Questions about an antibody and a Deinococcus N-acetyltransferase domain

Target, an N-acetyltransferase domain-containing protein from Deinococcus: MLRRHWLTVMAGVGPDFLRLGIEEDGRLIGYTDLADLTRTSGEFGIALGDPAAWGQGRGTRAGRLMLAHAFGPLGLLEVRAEVHAPNARSHALMRRLGFVRAGEGEPDLYRGERVPVWRYHLTRDAFTF
Starting antibody, VH and VL, each numbered sequentially from its first residue: VH: QVQLLESGAVLARPGTSVKISCKASGFTFNFPNAHWVKQRPGQGLEWIGGNYLQTGEIMYDPKFQGRVTITADTSTSTVFMELSSLRSEDTAVYYCARAFLLTFGYWGQGTLVTVSS VL: DIQMTQSPSSLSASVGDRVTITCKASQDIEDYLSWYQQKPEKAPKSLIYYTIFLSDGVPSRFSGSGSGTDYTLTISSLQPEDFATYYCLQLLSNPLTFGGGTKVEIK

This is the structural model for those sequences.
Amino acid sequence: MLRRHWLTVMAGVGPDFLRLGIEEDGRLIGYTDLADLTRTSGEFGIALGDPAAWGQGRGTRAGRLMLAHAFGPLGLLEVRAEVHAPNARSHALMRRLGFVRAGEGEPDLYRGERVPVWRYHLTRDAFTF
Amino acid sequence: QVQLLESGAVLARPGTSVKISCKASGFTFNFPNAHWVKQRPGQGLEWIGGNYLQTGEIMYDPKFQGRVTITADTSTSTVFMELSSLRSEDTAVYYCARAFLLTFGYWGQGTLVTVSS
Amino acid sequence: DIQMTQSPSSLSASVGDRVTITCKASQDIEDYLSWYQQKPEKAPKSLIYYTIFLSDGVPSRFSGSGSGTDYTLTISSLQPEDFATYYCLQLLSNPLTFGGGTKVEIK
Repeated sequence: MLRRHWLTVMAGVGPDFLRLGIEEDGRLIGYTDLADLTRTSGEFGIALGDPAAWGQGRGTRAGRLMLAHAFGPLGLLEVRAEVHAPNARSHALMRRLGFVRAGEGEPDLYRGERVPVWRYHLTRDAFTF
Repeated sequence: QVQLLESGAVLARPGTSVKISCKASGFTFNFPNAHWVKQRPGQGLEWIGGNYLQTGEIMYDPKFQGRVTITADTSTSTVFMELSSLRSEDTAVYYCARAFLLTFGYWGQGTLVTVSS
Repeated sequence: DIQMTQSPSSLSASVGDRVTITCKASQDIEDYLSWYQQKPEKAPKSLIYYTIFLSDGVPSRFSGSGSGTDYTLTISSLQPEDFATYYCLQLLSNPLTFGGGTKVEIK
């Protein structure tokens, strides 16, 4: 019961995508997902919809749950993520989850402006405490 | 296939030192990290210390009062634990273990250290 | 230091019984809780990581639950190979601390 306050399984579309709802005290506060899934890799994403939930460690707890699922039951060998360069909160989350910077992606829109994108990478062997 | 292999059993006198090795093989990433766990005869498990993969830090339980030193040799994928100023209560099996998936996923076979006068 | 109080310290059970082992932490450990099985003269074996996830090769009769300070390992139908000692471990903060262990014996 208490642990499930952070993640609830939601139906994904197709075999290459998984989305879990983030719940706290029975209320949905965001989502985390794995996109472009293969047998060995996927792309991690997370969004907290309620600004009041930001900066409270909720993203770290939910992200660790998704990564534990990815590297354990799903058997992925690697997970990647992309973060818009100005998004300091997401960069801090990537570091807390153990991702390391792996380069730049294609520029993308962020609040109406085209900005650089940072690529992050985490391997199963590096996912530890 | 994946293996942590510890050095053999040790008979030691009080006041001396012992150094135990833990060699990793079969891992696709050969960064040497290990944690050390003590188990006295008939007793539970006790964490001694470890070198953390993510931070590179070496941390110890203060109960060992600076008597333990953990080192690593990346060229041989081997981690060492040295315990000095041996006492009779140091008689125990010493396991090395490797952190993986938020647990100690891999364990050595254990090294018996017997401290007797 | 975070103290882990594991109970019971021992229990006797029969094949087919449902077995429940608990660990209580002295403070919130944020689901950083693992479970281990140890047979006599063998190294511990990882059973459960991050409170609920089964380690590789662990049968589905094992399950983990809990949050905050209270955590539980359950064996839904005890098998002959499950007679062993079980330990919890908190992984939130140093020093890492094990519970005192639970010895599961044949009744």

The complexes and rankings described here are computed, not measured, and however plausible the effects on binding may look, they remain predictions.

1. What happens if a larger aromatic ring and a reversed charge go in together, as VH F29W + VL D28R? In the starting design, VH F29 lies against target D125, and VL D28 forms a salt bridge with target R61. The pair is strongly disfavored by the calculation, so the starting design remains the running best. The model gives no dependable placement for either new side chain. A likely reason is charge: arginine at VL 28 would face target R61 with the same positive sign.

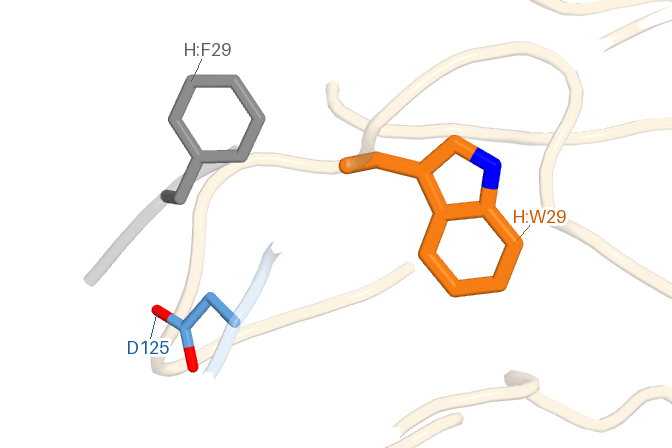
VH F29W laid onto the earlier design's pose, with the old side chain in gray, the new one in orange and target D125 in blue. Only one of the repeated predictions is pictured each time, with dashes for its possible hydrogen bonds; the description keeps to bonds found in a majority of the models.

2. Can two neighboring leucines in the third VH loop be resized in opposite directions, with VH L101W + VH L102V? L101 packs against target F71 and R124 and shares a backbone-to-backbone hydrogen bond with F127, while L102 covers target F127, T128 and F129. This step is expected to hurt badly, and neither substitution is kept. No trustworthy new contacts emerge. Both residues stay greasy, so the trouble probably lies in size, though the step cannot say which change matters more.

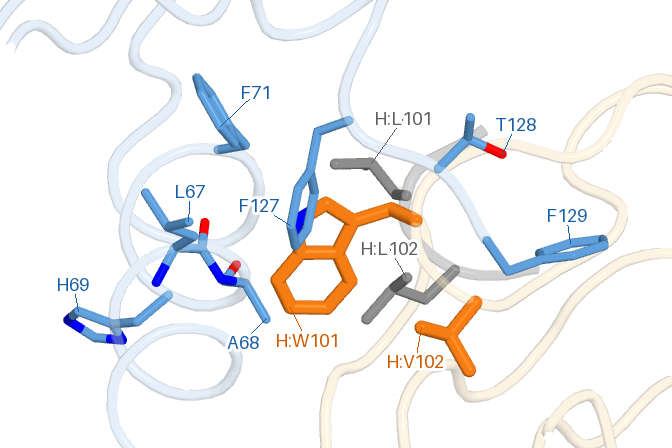
VH L101W and L102V laid onto the earlier design's pose, near target F71, F127, T128 and F129.

3. How does the interface respond to VH F104W + VL E30L? VH F104 rests on target F129, and VL E30 both touches target R61 and pairs with its charge. The calculation disfavors the combination by a wide margin, and the running best stands. Where the new side chains would settle is unclear. Leucine cannot replace the salt bridge to R61, which may explain part of the loss; the tryptophan's share is unknown.

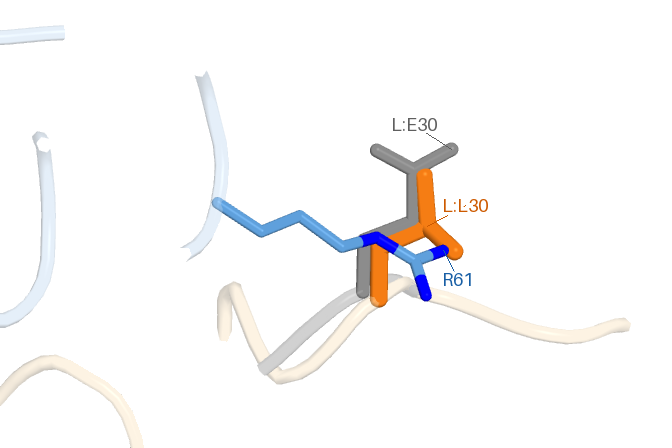
VL E30L laid onto the earlier design's pose, beside target R61.

4. Would an aliphatic side chain in VH and a positive one in VL suit the site, as VH F100I + VL Y50K? VH F100 packs on target R124 and D125, and VL Y50 on target R64 and L65. Predicted binding falls sharply, and both substitutions are dropped. The modelled contacts are too uncertain to interpret. One plausible cause is that lysine at VL 50 brings a positive charge close to target R64, which is positive too.

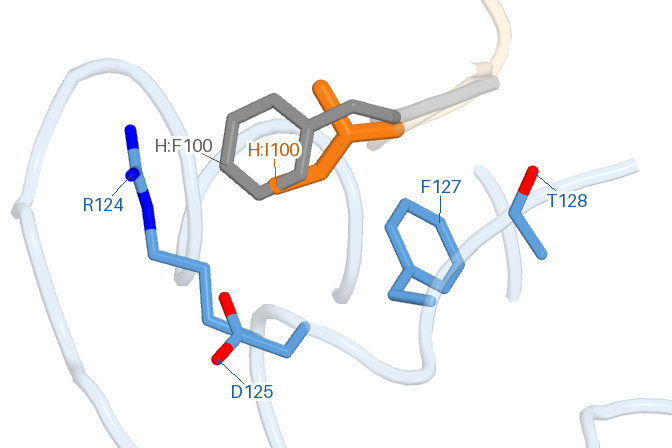
VH F100I laid onto the earlier design's pose, with target R124, D125, F127 and T128.

5. Does the second VL loop tolerate two conservative changes, VL I52V + VL F53Y? I52 has no steady contact with the target, but F53 sits among target L65, A68, H69 and P73. Despite its modest appearance, this step is heavily disfavored, and the running best does not change. The new side chains have no reliable modelled position. Tyrosine adds a polar hydroxyl to a ring in a largely greasy setting, a possible reason, although I52V came along with it.

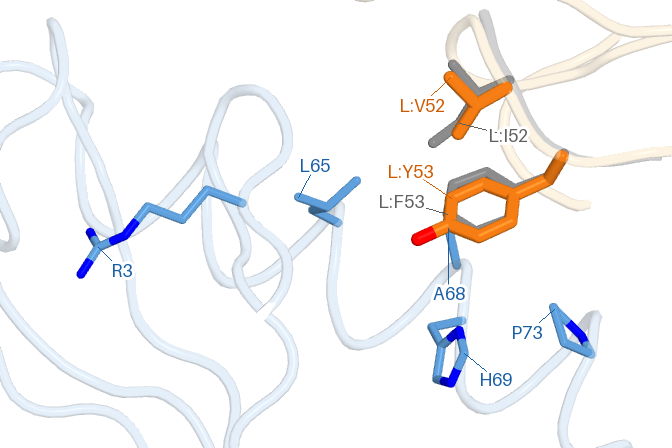
VL F53Y and I52V, with target R3, L65, A68, H69 and P73.

6. What if the third VH loop receives a bulky ring and a negative charge side by side, through VH A99Y + VH F100E? A99 is a small residue against target F129; F100 packs on target R124 and D125. The pair is expected to hurt greatly and goes no further. No contact can be assigned with confidence. Glutamate might attract R124, but it would also meet the like charge of D125, and tyrosine is far larger than alanine; either could contribute.

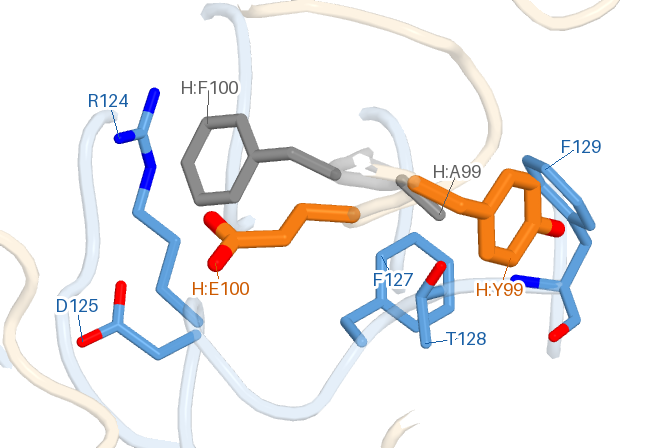
VH F100E and A99Y laid onto the earlier design's pose, with target R124, D125, F127, T128 and F129.

7. At VH 104, where phenylalanine packs on target F129, what does leucine do when VH F104L is made alone? It is favored by the calculation, a plain improvement, and F104L becomes part of the running best. L104 still packs on F129. Elsewhere, VH L53 loses its contact with target T128 and VL E30 its salt bridge with R61, so the listed contacts do not account for the gain. Perhaps a smaller greasy side chain simply fits better here.

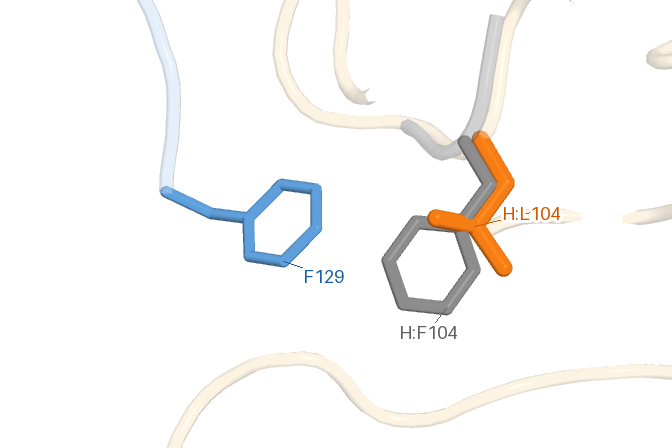
VH F104L, beside target F129.

8. Now building on F104L, how do VH L102F + VL Y49D fare? VH L102 covers target F127, T128 and F129, and the side chain of VL Y49 hydrogen-bonds to the backbone of target A68. The outcome is a large predicted loss, leaving the running best as it was. The model cannot place the replacements convincingly. Phenylalanine is bulkier than leucine, and aspartate swaps a broad ring for a small charged group; the two effects cannot be separated.

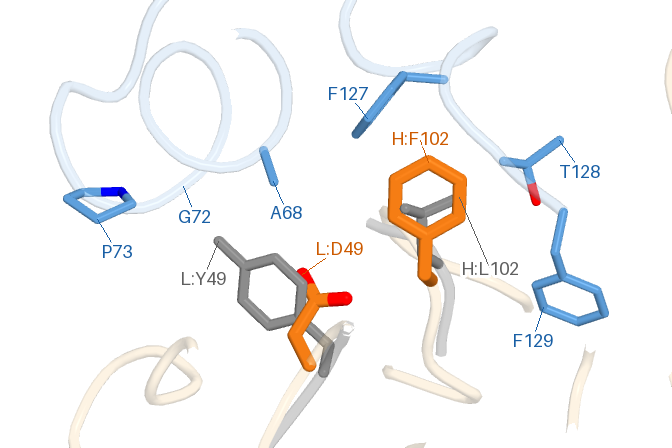
VH L102F and VL Y49D laid onto the earlier design's pose, with target A68, G72, P73, F127, T128 and F129.

9. Is a greasy but non-aromatic side chain enough at VL 53, tested as VH R98H + VL F53L? VH R98 makes no steady contact with the target, whereas VL F53 again packs on target L65, A68, H69 and P73. The calculation firmly disfavors this step, and neither substitution is adopted. Its new contacts remain unresolved. Leucine lacks the aromatic ring and would probably fill less of the space, but a contribution from R98H cannot be excluded.

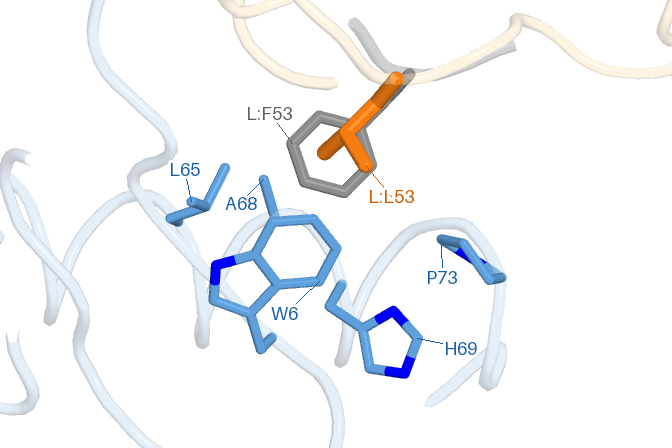
VL F53L, with target W6, L65, A68, H69 and P73.

10. What follows from trimming two VL side chains, VL Y32Q + VL L91A? Y32 packs on target R64 and hydrogen-bonds to it; L91 packs on target F129. The pair is expected to help, clearly though not dramatically, and both substitutions join the running best. Q32 has only slight contact with R64, while A91 still meets F129. In VH, L53 regains T128, and the backbones of A99 and F100 now hydrogen-bond to T128. Smaller side chains may let the chains settle closer, but credit cannot be divided between them.

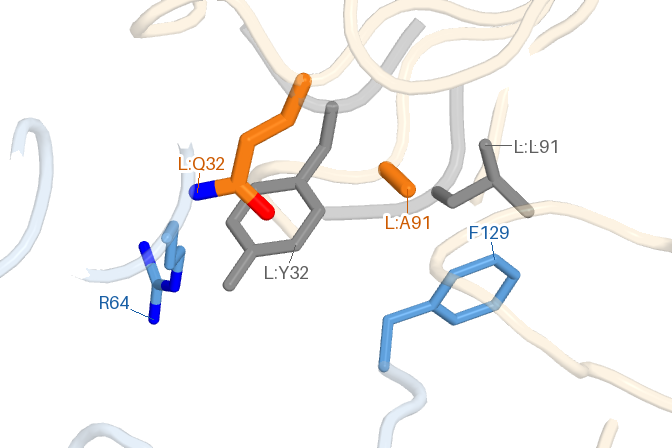
VL Y32Q and L91A, with target R64 and F129.

11. Can the small residue at VH 99 become long and positively charged, with VH A99K alone? A99 packs on target F129, and its backbone hydrogen-bonds to T128. Lysine is strongly disfavored, and alanine stays. The modelled position of K99 is not dependable. Since nothing else changed, the loss belongs to this substitution, probably because a long charged side chain suits a tight spot beside an aromatic ring poorly.

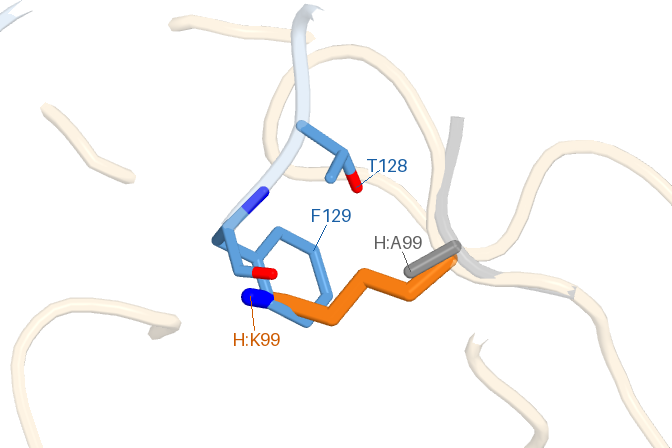
VH A99K laid onto the earlier design's pose, with target T128 and F129.

12. Could histidine stand in for phenylalanine while a VL tyrosine is cut back, as VH F100H + VL Y49A? VH F100 packs on target R124 and D125 and bonds to T128 through its backbone; VL Y49 packs on target A68 and hydrogen-bonds to its backbone. Predicted binding drops steeply, and the running best is retained. The new contacts are not clear enough to read. Alanine has no side-chain group to make Y49's hydrogen bond, and histidine is more polar than phenylalanine; both may matter.

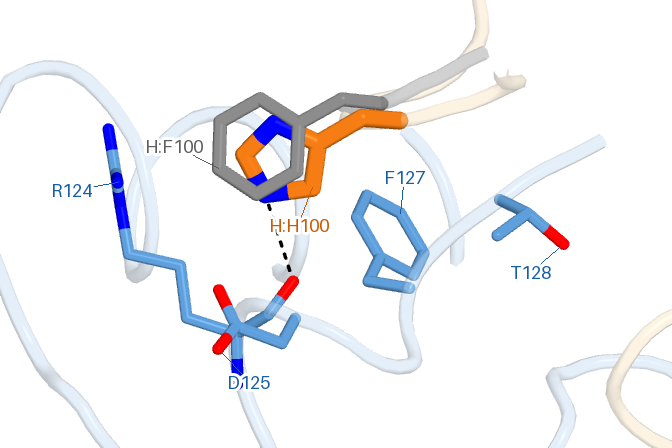
VH F100H, with target R124, D125, F127 and T128.

13. With its earlier partner absent, what does VH L101W do by itself? L101 now packs on target F71 and F127 and keeps its backbone-to-backbone hydrogen bond with F127. The single substitution is expected to hurt severely, so leucine remains. No firm pose shows where the tryptophan goes. This isolates the effect at 101: both side chains are greasy, which points to tryptophan's bulk as the likely problem.

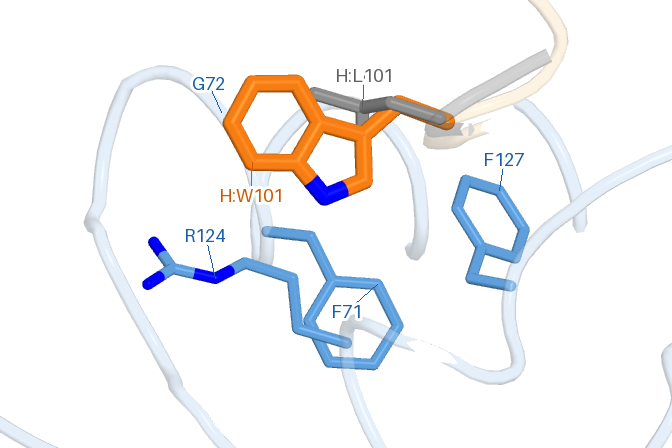
VH L101W, with target F71, G72, R124 and F127.

14. Do polar touches at two edges of the site help, in the form of VH F29Y + VL Y49Q? VH F29 packs on target D125, and VL Y49 packs on target A68 and hydrogen-bonds to its backbone. The calculation rejects the pair by a large margin, and nothing is carried forward. Neither replacement has a well-defined place. Glutamine can still hydrogen-bond but lacks tyrosine's ring, so the ring may matter at VL 49; the effect of F29Y is not isolated.

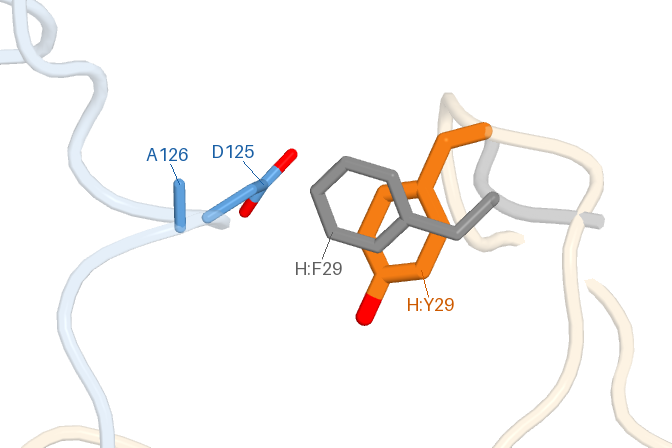
VH F29Y laid onto the earlier design's pose, with target D125 and A126.

15. And if VL 49 turns positive while a VH tyrosine becomes histidine, as VH Y52H + VL Y49R? VH Y52 packs on target F129; VL Y49 holds the same contacts with target A68 as before. Again the computed result is much worse, and the running best is untouched. The placement of both residues is left in doubt. Arginine replaces an aromatic ring with a flexible charged chain, a plausible handicap, while histidine offers F129 a smaller ring.

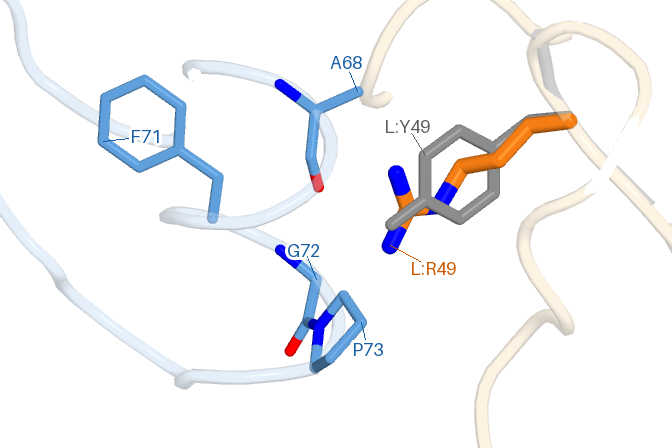
VL Y49R laid onto the earlier design's pose, with target A68, F71, G72 and P73.

16. How far can VL be pared down, with VL Y50V + VL L96A? The side chain of Y50 hydrogen-bonds to the backbone of target R61 and packs on R64, L65 and A68; L96 packs on target F129. This step is favored by the calculation, another plain gain, and both substitutions are kept. V50 retains only A68, and A96 has no steady contact. Meanwhile VH L53 gains a backbone-to-backbone hydrogen bond with F129, A99 trades its backbone bond to T128 for packing on it, and the backbone of L102 now bonds to T128. VL Y49's packing on A68 and VL D56's salt bridge with R124 are lost. The smaller side chains may permit this shift toward VH, but neither can be credited alone.

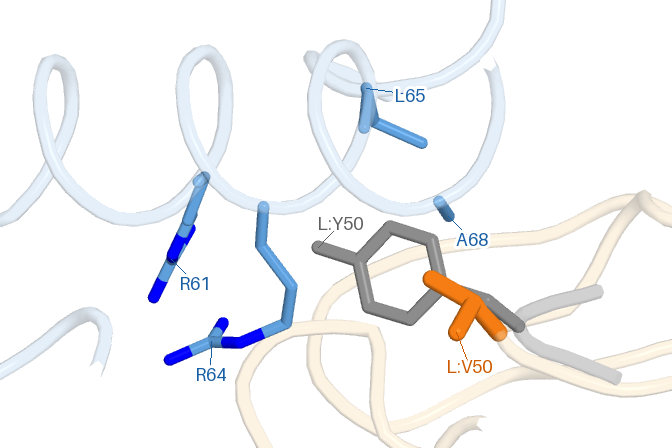
VL Y50V, with target R61, R64, L65 and A68.

The overall best design carries VH F104L and VL Y32Q, Y50V, L91A and L96A, and is predicted to be far better than the start: VH: QVQLLESGAVLARPGTSVKISCKASGFTFNFPNAHWVKQRPGQGLEWIGGNYLQTGEIMYDPKFQGRVTITADTSTSTVFMELSSLRSEDTAVYYCARAFLLTLGYWGQGTLVTVSS VL: DIQMTQSPSSLSASVGDRVTITCKASQDIEDQLSWYQQKPEKAPKSLIYVTIFLSDGVPSRFSGSGSGTDYTLTISSLQPEDFATYYCLQALSNPATFGGGTKVEIK

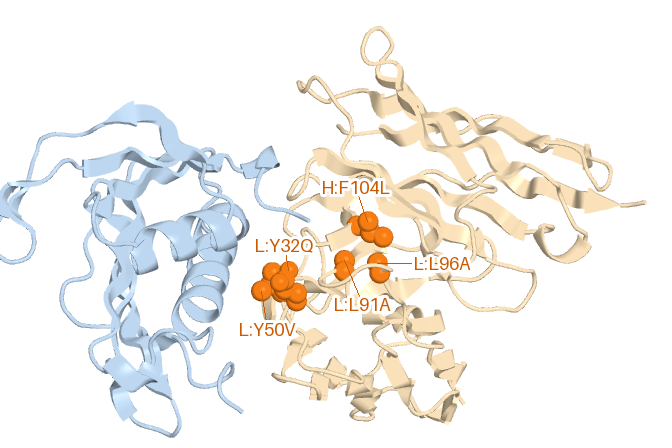
The whole final complex, with the target in pale blue, the binder in pale orange and the side chains that differ from the start as orange spheres.

What does this target want from a binder? The predictions favor a greasy, closely fitted third VH loop against target F71 and the stretch from R124 to F129. Leucine is the better choice at VH 101, where tryptophan fails alone, and at VH 104, where leucine alone improves on phenylalanine. VH 99 should stay small, since lysine alone is costly. Leucine at VH 102 and phenylalanine at VH 100 look worth keeping, though their replacements were tested only in company.

In VL, phenylalanine at 53 fills a mostly greasy patch formed by target L65, A68, H69 and P73; tyrosine and leucine both accompany large losses, each with a partner. Tyrosine at 49 deserves similar caution, as four different replacements all appear in disfavored pairs. Acidic residues at VL 28 and 30 suit the positive charges of target R61 and R64, so positive side chains nearby are best avoided. Around VL 32, 50, 91 and 96, smaller side chains are favored, but only as pairs. Losing a contact there need not hurt if the VH loops keep their hold on the target's end.